# A nanobody interface on a DUF2093 protein

A tryptophan on a helix is the most distinctive residue of this site on the DUF2093 domain-containing protein from Phenylobacterium sp. Its indole offers both a broad nonpolar face and a hydrogen bond donor. Nothing here has been measured: the structures and all effects on binding are computed.

Target sequence: MDASNKTGGPDLAVIHYGDGDFTVVRPGRFVLCAVSGVKIPLEALRYWSAVQQEAYAGPSEALTRWRGLNP

Starting nanobody: EVQLVESGGGLVQPGGSLTLSCAASGFTFSRYLMAWYRQAPGKKRELVAGIDGFGETTYMDSVKGRFTISRDNAKNSVYLQMNSLRAEDTAVYYCAAVQFNSRPPLEYWGQGTLVTVSS

Predicted starting complex, target first:
């Protein structure tokens, strides 16, 4: 009955971001964008950094992070 | 070998239109975030527009409503339609391909195409 716990357990997934793919470490419905803080449903997760172990909500956030690393 | 080849630059009057193209080869195009950057003399390179493999777009504020980025995955190409051009849009425009998901992140750049907006 623990699947409904919302505080950062069941709904917030824990992901290991790999080279070209990610692995779900702890199941959940979303992760948080490292740039904007918005929730990213796992089925919409397209952008991450394996080096930084962080995810991005969309192309704007990913490009903002990329530009900051490559001015 | 990865190649990005820009084309379509030229001289255009204020208020005019121009379409830039970028032909890509040597990588799995559909997995890359494609972007247009520009650099005017004496200025830093700035992001103009980006489009991911699912068609989701982003634009810098000053070009919203005037520029449209698109991609054709079957032709491995990305396009920038530039309308209502202004003198401030004068720059060398660069095509870029970025995959943030890889370790290390992969990035490739074209050689650029010059757009001049002048009466």

That tryptophan, target Trp66, shares its helix with Pro59, Ser60, Ala62, Leu63 and Arg67. Neighboring target loops supply Asp19, Gly20 and the stretch from Arg46 to Val51. Numbering runs sequentially along each chain, without an antibody scheme. All replacements are in the binder, and each variant is built on and compared with the working design, the best so far.

## The helix face and its neighboring loops

E56H+F100L changes binder Glu56 in CDR2, which forms a salt bridge with target Arg46 and rests on Pro59, and binder Phe100 in CDR3, which lies against target Trp66. Predicted binding is weaker. The variant cannot be placed reliably on the target, so its contacts are unknown. Losing either the charge or the aromatic ring could be responsible.

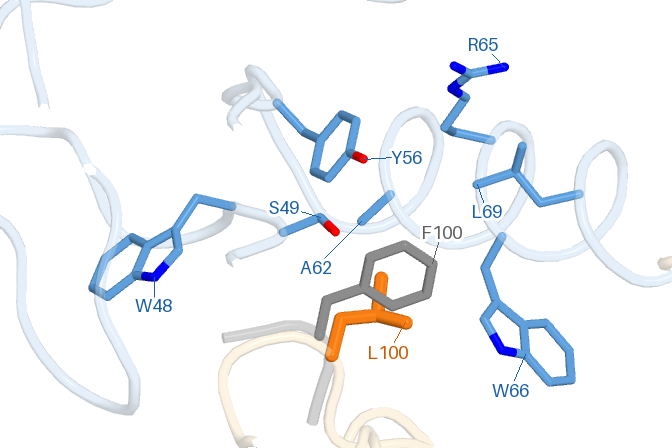
F100L near target Tyr56, Ala62 and Trp66, with the old side chain gray, the new one orange and target residues blue. In every panel, a dashed line is a polar contact in that particular model; only those that persist from model to model count as bonds in the text.

L33I+R103A+P105V alters CDR1 and CDR3. Binder Leu33 sits on target Tyr47, Pro59 and Leu63, binder Arg103 hydrogen bonds to target Asp19 and Ala50, and binder Pro105 grazes target Val51. The set is predicted to stabilize the complex greatly and becomes the working design. Ile33 keeps the same partners, Ala103 retains the backbone bond to Asp19, and Val105 reaches target Trp66. Binder Glu107 also gains a salt bridge to target Arg67. Better nonpolar fit is plausible, but no single replacement can take the credit.

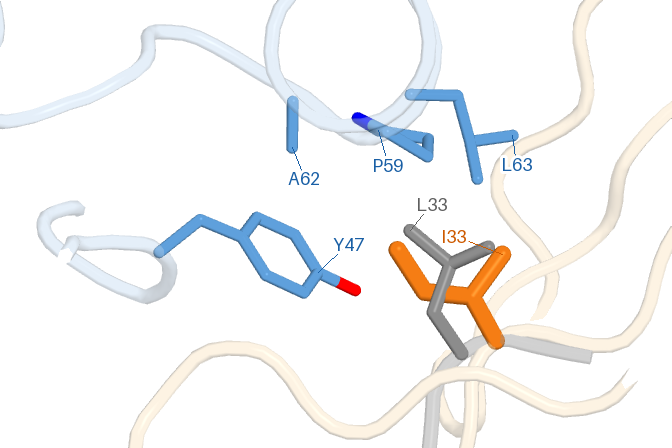
L33I among target Tyr47, Pro59 and Leu63.

V105Y puts a large ring where binder Val105 meets target Trp66. This is expected to hurt. Tyr105 keeps that contact and hydrogen bonds to target Ser49, but binder Glu56 loses its salt bridge to target Arg46. The extra bulk may shift the nanobody enough to outweigh the new bond.

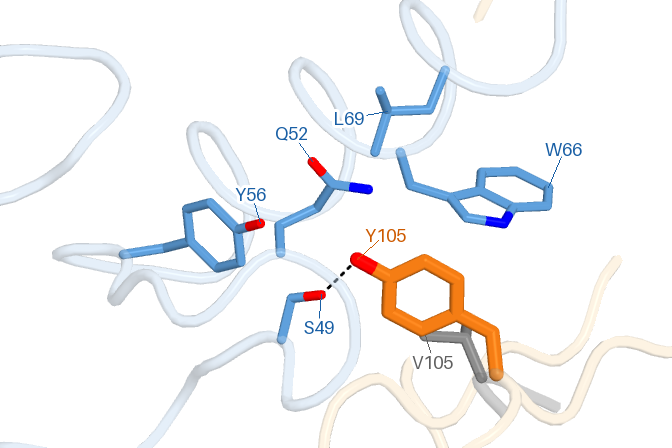
V105Y beside target Ser49, Tyr56 and Trp66.

F54Y+S102V changes binder Phe54, which leans on target Arg46 from CDR2, and binder Ser102, which only brushes target Asp19. The pair is predicted to improve binding, and both are carried forward. Tyr54 stays on Arg46, while Val102 makes glancing contact with target Asp19 and Gly20. These similar contacts do not explain the gain.

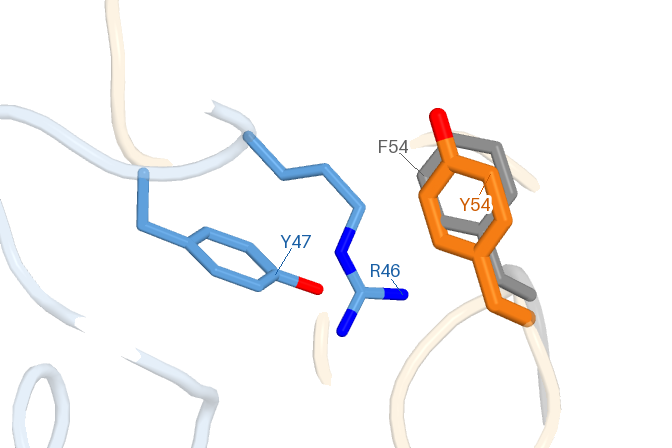
F54Y next to target Arg46 and Tyr47.

## Around target Arg46 and Ser60

In Y54L+T58S, binder Tyr54 gives up its ring against target Arg46, and binder Thr58, hydrogen bonded to target Ser60, gives up a methyl group. The result is predicted to impair binding. Both new residues touch the same partners, but the Ser60 bond disappears, as does one from binder Tyr37 to target Arg67. Threonine's methyl may orient its hydroxyl, or a flat ring may suit arginine better than leucine does.

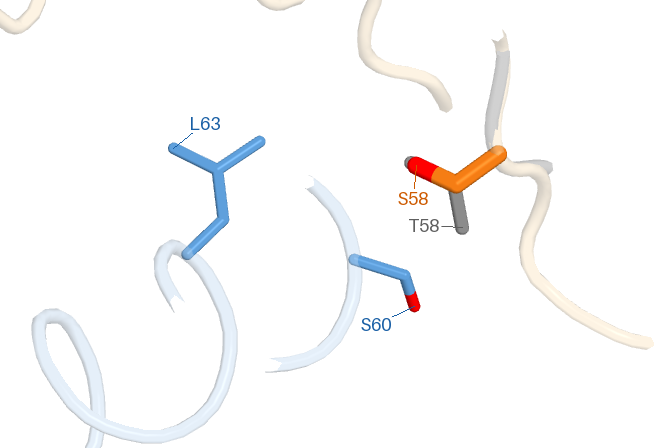
T58S near target Ser60 and Leu63.

Y54H+E56T+V105Y replaces both the ring and the acid that meet target Arg46, along with the valine on target Trp66. Predicted binding is much weaker. No dependable arrangement of the complex emerges, so contacts offer no explanation. V105Y is already unfavorable alone, and disturbing the partners of Arg46 may add to the cost.

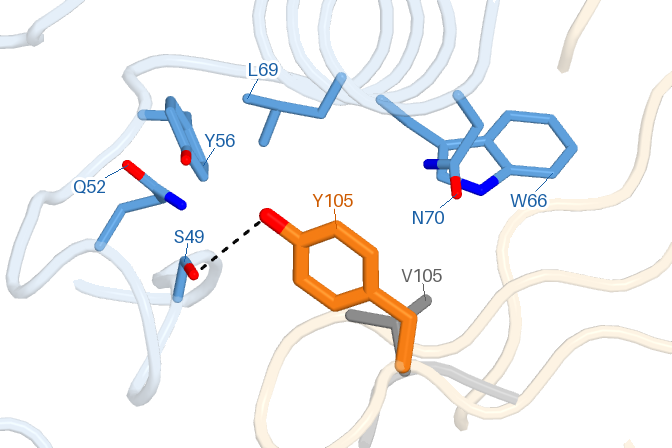
V105Y with target Ser49, Gln52, Tyr56 and Trp66.

I33L+Y54G+A103R changes the binder's isoleucine on target Tyr47, Pro59 and Leu63, its tyrosine on Arg46 and its alanine on Asp19. Together they are expected to hurt badly. Leu33 keeps the same partners, but Gly54 makes no lasting contact, and Arg103 trades Asp19 for target Ala50 and Val51. Binder Val98 also leaves target Leu63. Uncovering Arg46 and loosening CDR2 with glycine may matter, although the two reversions could contribute.

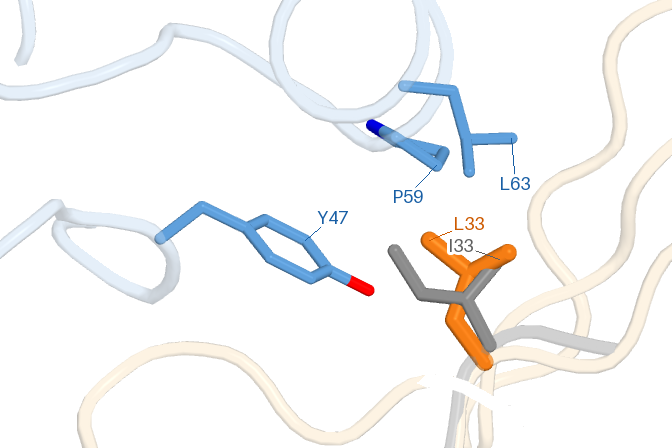
I33L against target Tyr47, Pro59 and Leu63.

Y54F+T58I+F100Y alters the binder's contacts with target Arg46 and Ser60, plus binder Phe100, now nestled among target Tyr47, Ala62, Leu63 and Trp66. This variant is predicted to destabilize the complex severely. Phe54 stays on Arg46, but Ile58 cannot hydrogen bond to Ser60. Tyr100 bonds to the backbone of Ala62 and Trp66 and meets target Tyr56, leaving Tyr47 and Leu63. Losses elsewhere include a salt bridge from binder Asp52 to Arg46. Accommodating the new hydroxyl may displace the ring, though its effect is not isolated.

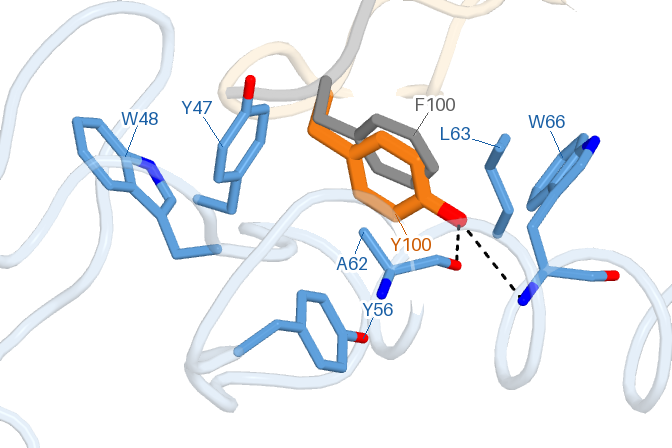
F100Y surrounded by target Tyr47, Tyr56, Ala62, Leu63 and Trp66.

## CDR3 between target Trp48 and Trp66

E107G removes a binder side chain that lies on target Trp66, hydrogen bonds to it and pairs with target Arg67. Predicted binding is stronger, and Gly107 joins the working design. Glycine hardly reaches Trp66, but binder framework residues Tyr37 and Trp109 now settle against it. Binder Val105 moves from Trp66 to target Ser49, binder Phe100 leaves target Leu63, and Tyr37 loses its bond to Arg67. Making room for aromatic packing seems to be worth more than the polar contacts surrendered.

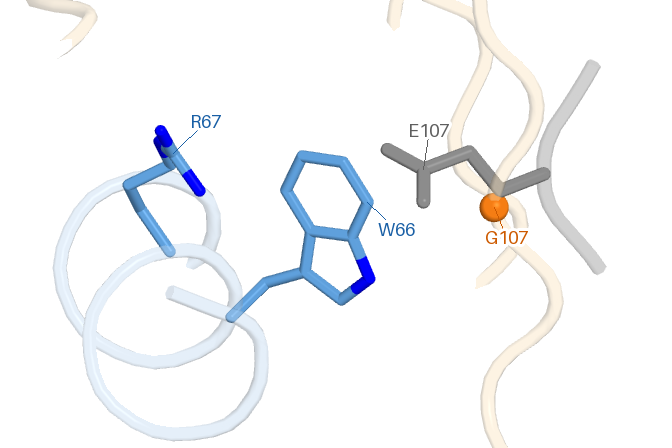
E107G beside target Trp66 and Arg67.

N101G+V105I changes binder Val105, on target Ser49, and binder Asn101. The asparagine's backbone pairs with that of target Gly20 and Trp48, while its side chain rests on Trp48 and bonds to the backbone of target Arg46 and Trp48. Predicted binding is about the same, and the pair is not kept. Gly101 preserves the backbone pairing and Ile105 stays on Ser49. The main chain may do most of the work at 101, unless the two replacements offset each other.

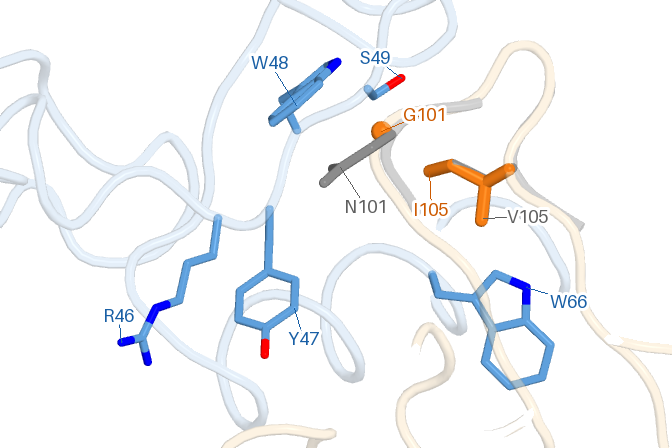
N101G+V105I near target Arg46, Trp48, Ser49 and Trp66.

V105S makes the binder residue on target Ser49 smaller and polar. It is predicted to impair binding sharply. Ser105 finds no stable partner, and binder Tyr37 comes off target Trp66. A modest nonpolar side chain here probably supports the packing around that tryptophan.

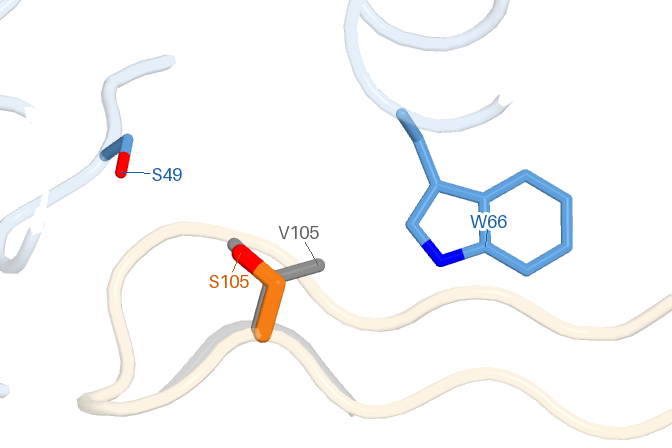
V105S with target Ser49 and Trp66.

N101T places threonine where the binder's asparagine bonds to the backbone of target Gly20, Arg46 and Trp48. Predicted binding is far weaker. Backbone pairing and contact with Trp48 survive, but the side-chain hydrogen bonds go. Since glycine also lacks those bonds, the likelier problem is threonine's branch at the beta carbon, which may crowd the closely paired chains.

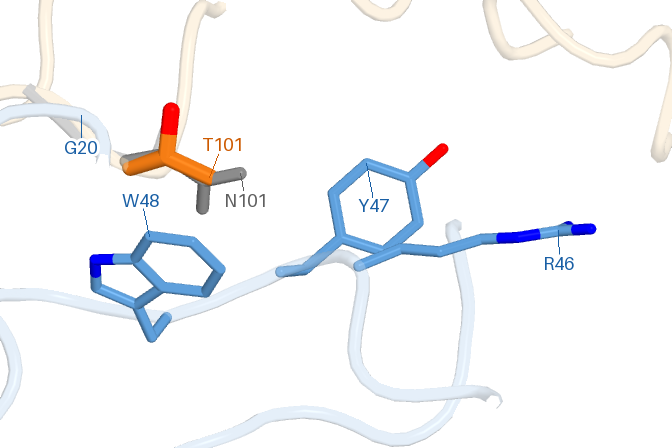
N101T beside target Gly20, Arg46 and Trp48.

Y54F+V105I takes the hydroxyl off the binder's ring on target Arg46 and lengthens its valine on target Ser49. Little change in binding is expected, and the working design stands. Both contacts persist, suggesting that the hydroxyl is dispensable and that isoleucine can stand in for valine.

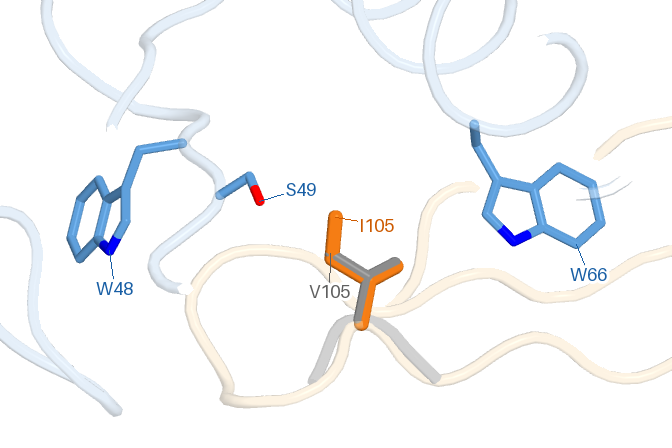
V105I near target Trp48, Ser49 and Trp66.

## Target Leu63 and the Tyr47–Trp48 loop

E56K+V98F+N101L reverses the charge of binder Glu56 on target Pro59, enlarges binder Val98 on target Leu63 and Trp66, and removes the amide of binder Asn101 beside target Trp48. The combination is expected to hurt greatly. Its placement is too uncertain to assign contacts. Repulsion from target Arg46, crowding at the helix and a nonpolar group against polar backbone are all possible causes.

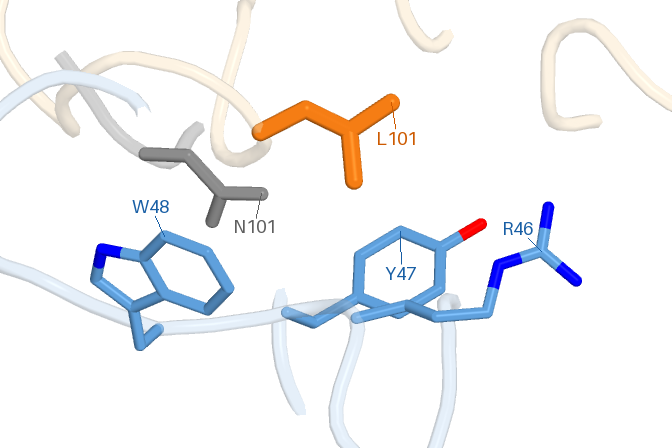
N101L next to target Arg46, Tyr47 and Trp48.

A35V enlarges binder Ala35, a CDR1 residue just within reach of target Leu63. It is predicted to destabilize the complex markedly. Val35 does press on Leu63, but binder Val105 loses target Ser49 and binder Trp109 loses target Arg67. The added methyl groups may act as a wedge between the surfaces.

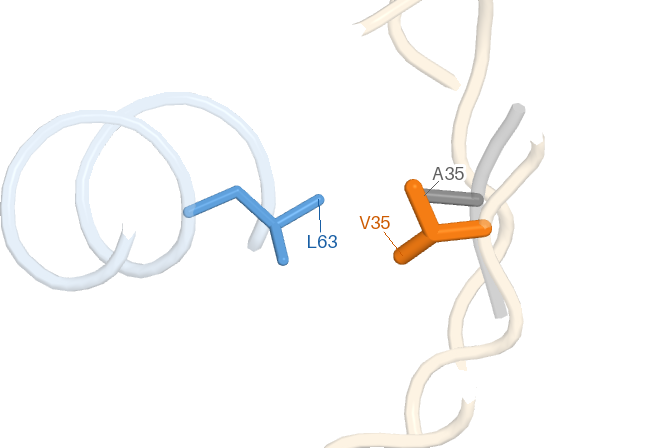
A35V facing target Leu63.

V98I adds one carbon to binder Val98, which contacts target Leu63 and Trp66. Predicted binding is weaker. Ile98 has the same partners, so the contacts give no clear reason; valine may already fill the available space.

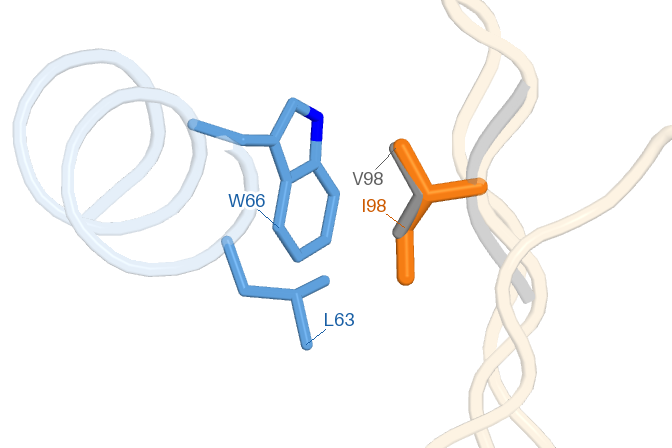
V98I against target Leu63 and Trp66.

N101S shortens the binder side chain that bonds to the backbone of target Arg46 and Trp48. Binding is predicted to be essentially unchanged, so asparagine stays. Ser101 reproduces the backbone pairing, the side-chain bonds and the contact with Trp48. Serine is threonine without its methyl group, which supports the inference that this position has little room for a beta branch.

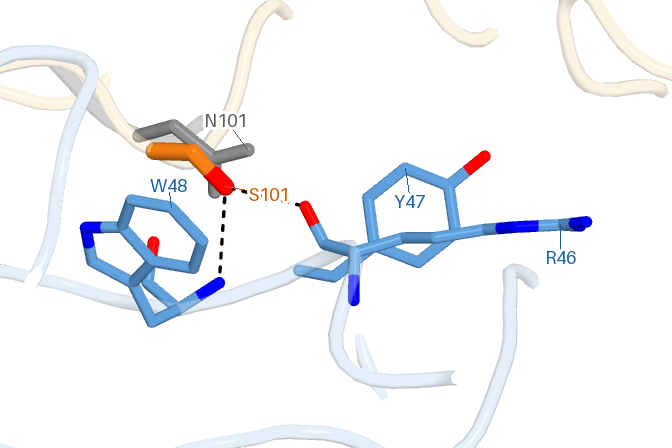
N101S alongside target Arg46, Tyr47 and Trp48.

I33T+Y54F makes binder Ile33, on target Tyr47, Pro59 and Leu63, smaller and more polar, and removes the hydroxyl from the binder's ring on target Arg46. The pair is predicted to impair binding severely. Phe54 keeps Arg46, but Thr33 holds only Leu63. Other contacts rearrange: binder Tyr37 gains a bond to the Leu63 backbone, for example, while binder Phe100 loses target Tyr56. Because Y54F is tolerated alongside V105I, lost nonpolar coverage at 33 is the likelier cause.

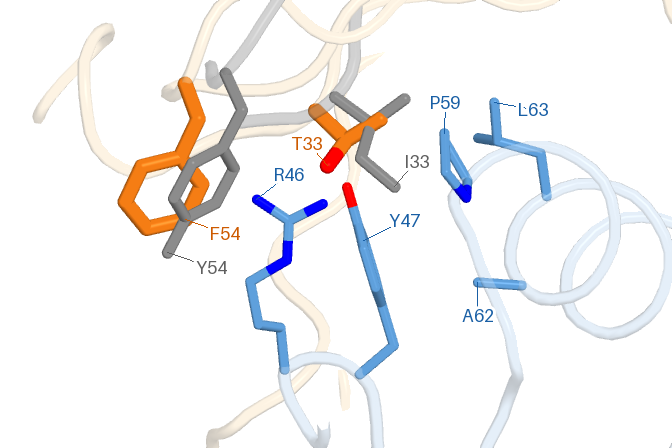
I33T+Y54F with target Arg46, Tyr47, Pro59 and Leu63.

## The interface as a whole

The best design carries L33I+F54Y+S102V+R103A+P105V+E107G, and its predicted binding is much stronger than that of the start, with a confidently modelled interface.

Final sequence: EVQLVESGGGLVQPGGSLTLSCAASGFTFSRYIMAWYRQAPGKKRELVAGIDGYGETTYMDSVKGRFTISRDNAKNSVYLQMNSLRAEDTAVYYCAAVQFNVAPVLGYWGQGTLVTVSS

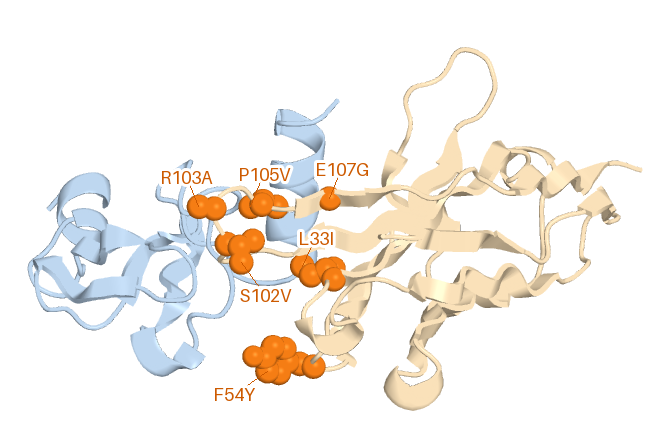
The whole final complex, with the target pale blue, the binder pale orange and side chains that differ from the start as orange spheres.

The predictions favor closely fitted nonpolar cover for the target helix. Binder Ile33, Leu47 and Val98 surround target Leu63, while binder Tyr37, Phe100 and Trp109 gather on target Trp66, apparently given room by glycine at 107. In CDR2, they favor tyrosine or phenylalanine at 54 against target Arg46, with binder Asp52 and Thr58 retained as hydrogen bond partners for target Tyr47 and Ser60, and binder Glu56 on target Pro59.

Along the target loops, the modelled grip relies largely on the binder's backbone at 101 and 103. Asparagine or serine suits 101, and glycine appears tolerable. Alanine suffices at 103, and valine or isoleucine suits 105.

The predictions argue against extra bulk at binder positions 35 and 98, threonine at 101, serine or tyrosine at 105, and probably a small polar residue at 33. On this surface, a new contact is expected to help only if it leaves the rest of the interface well seated.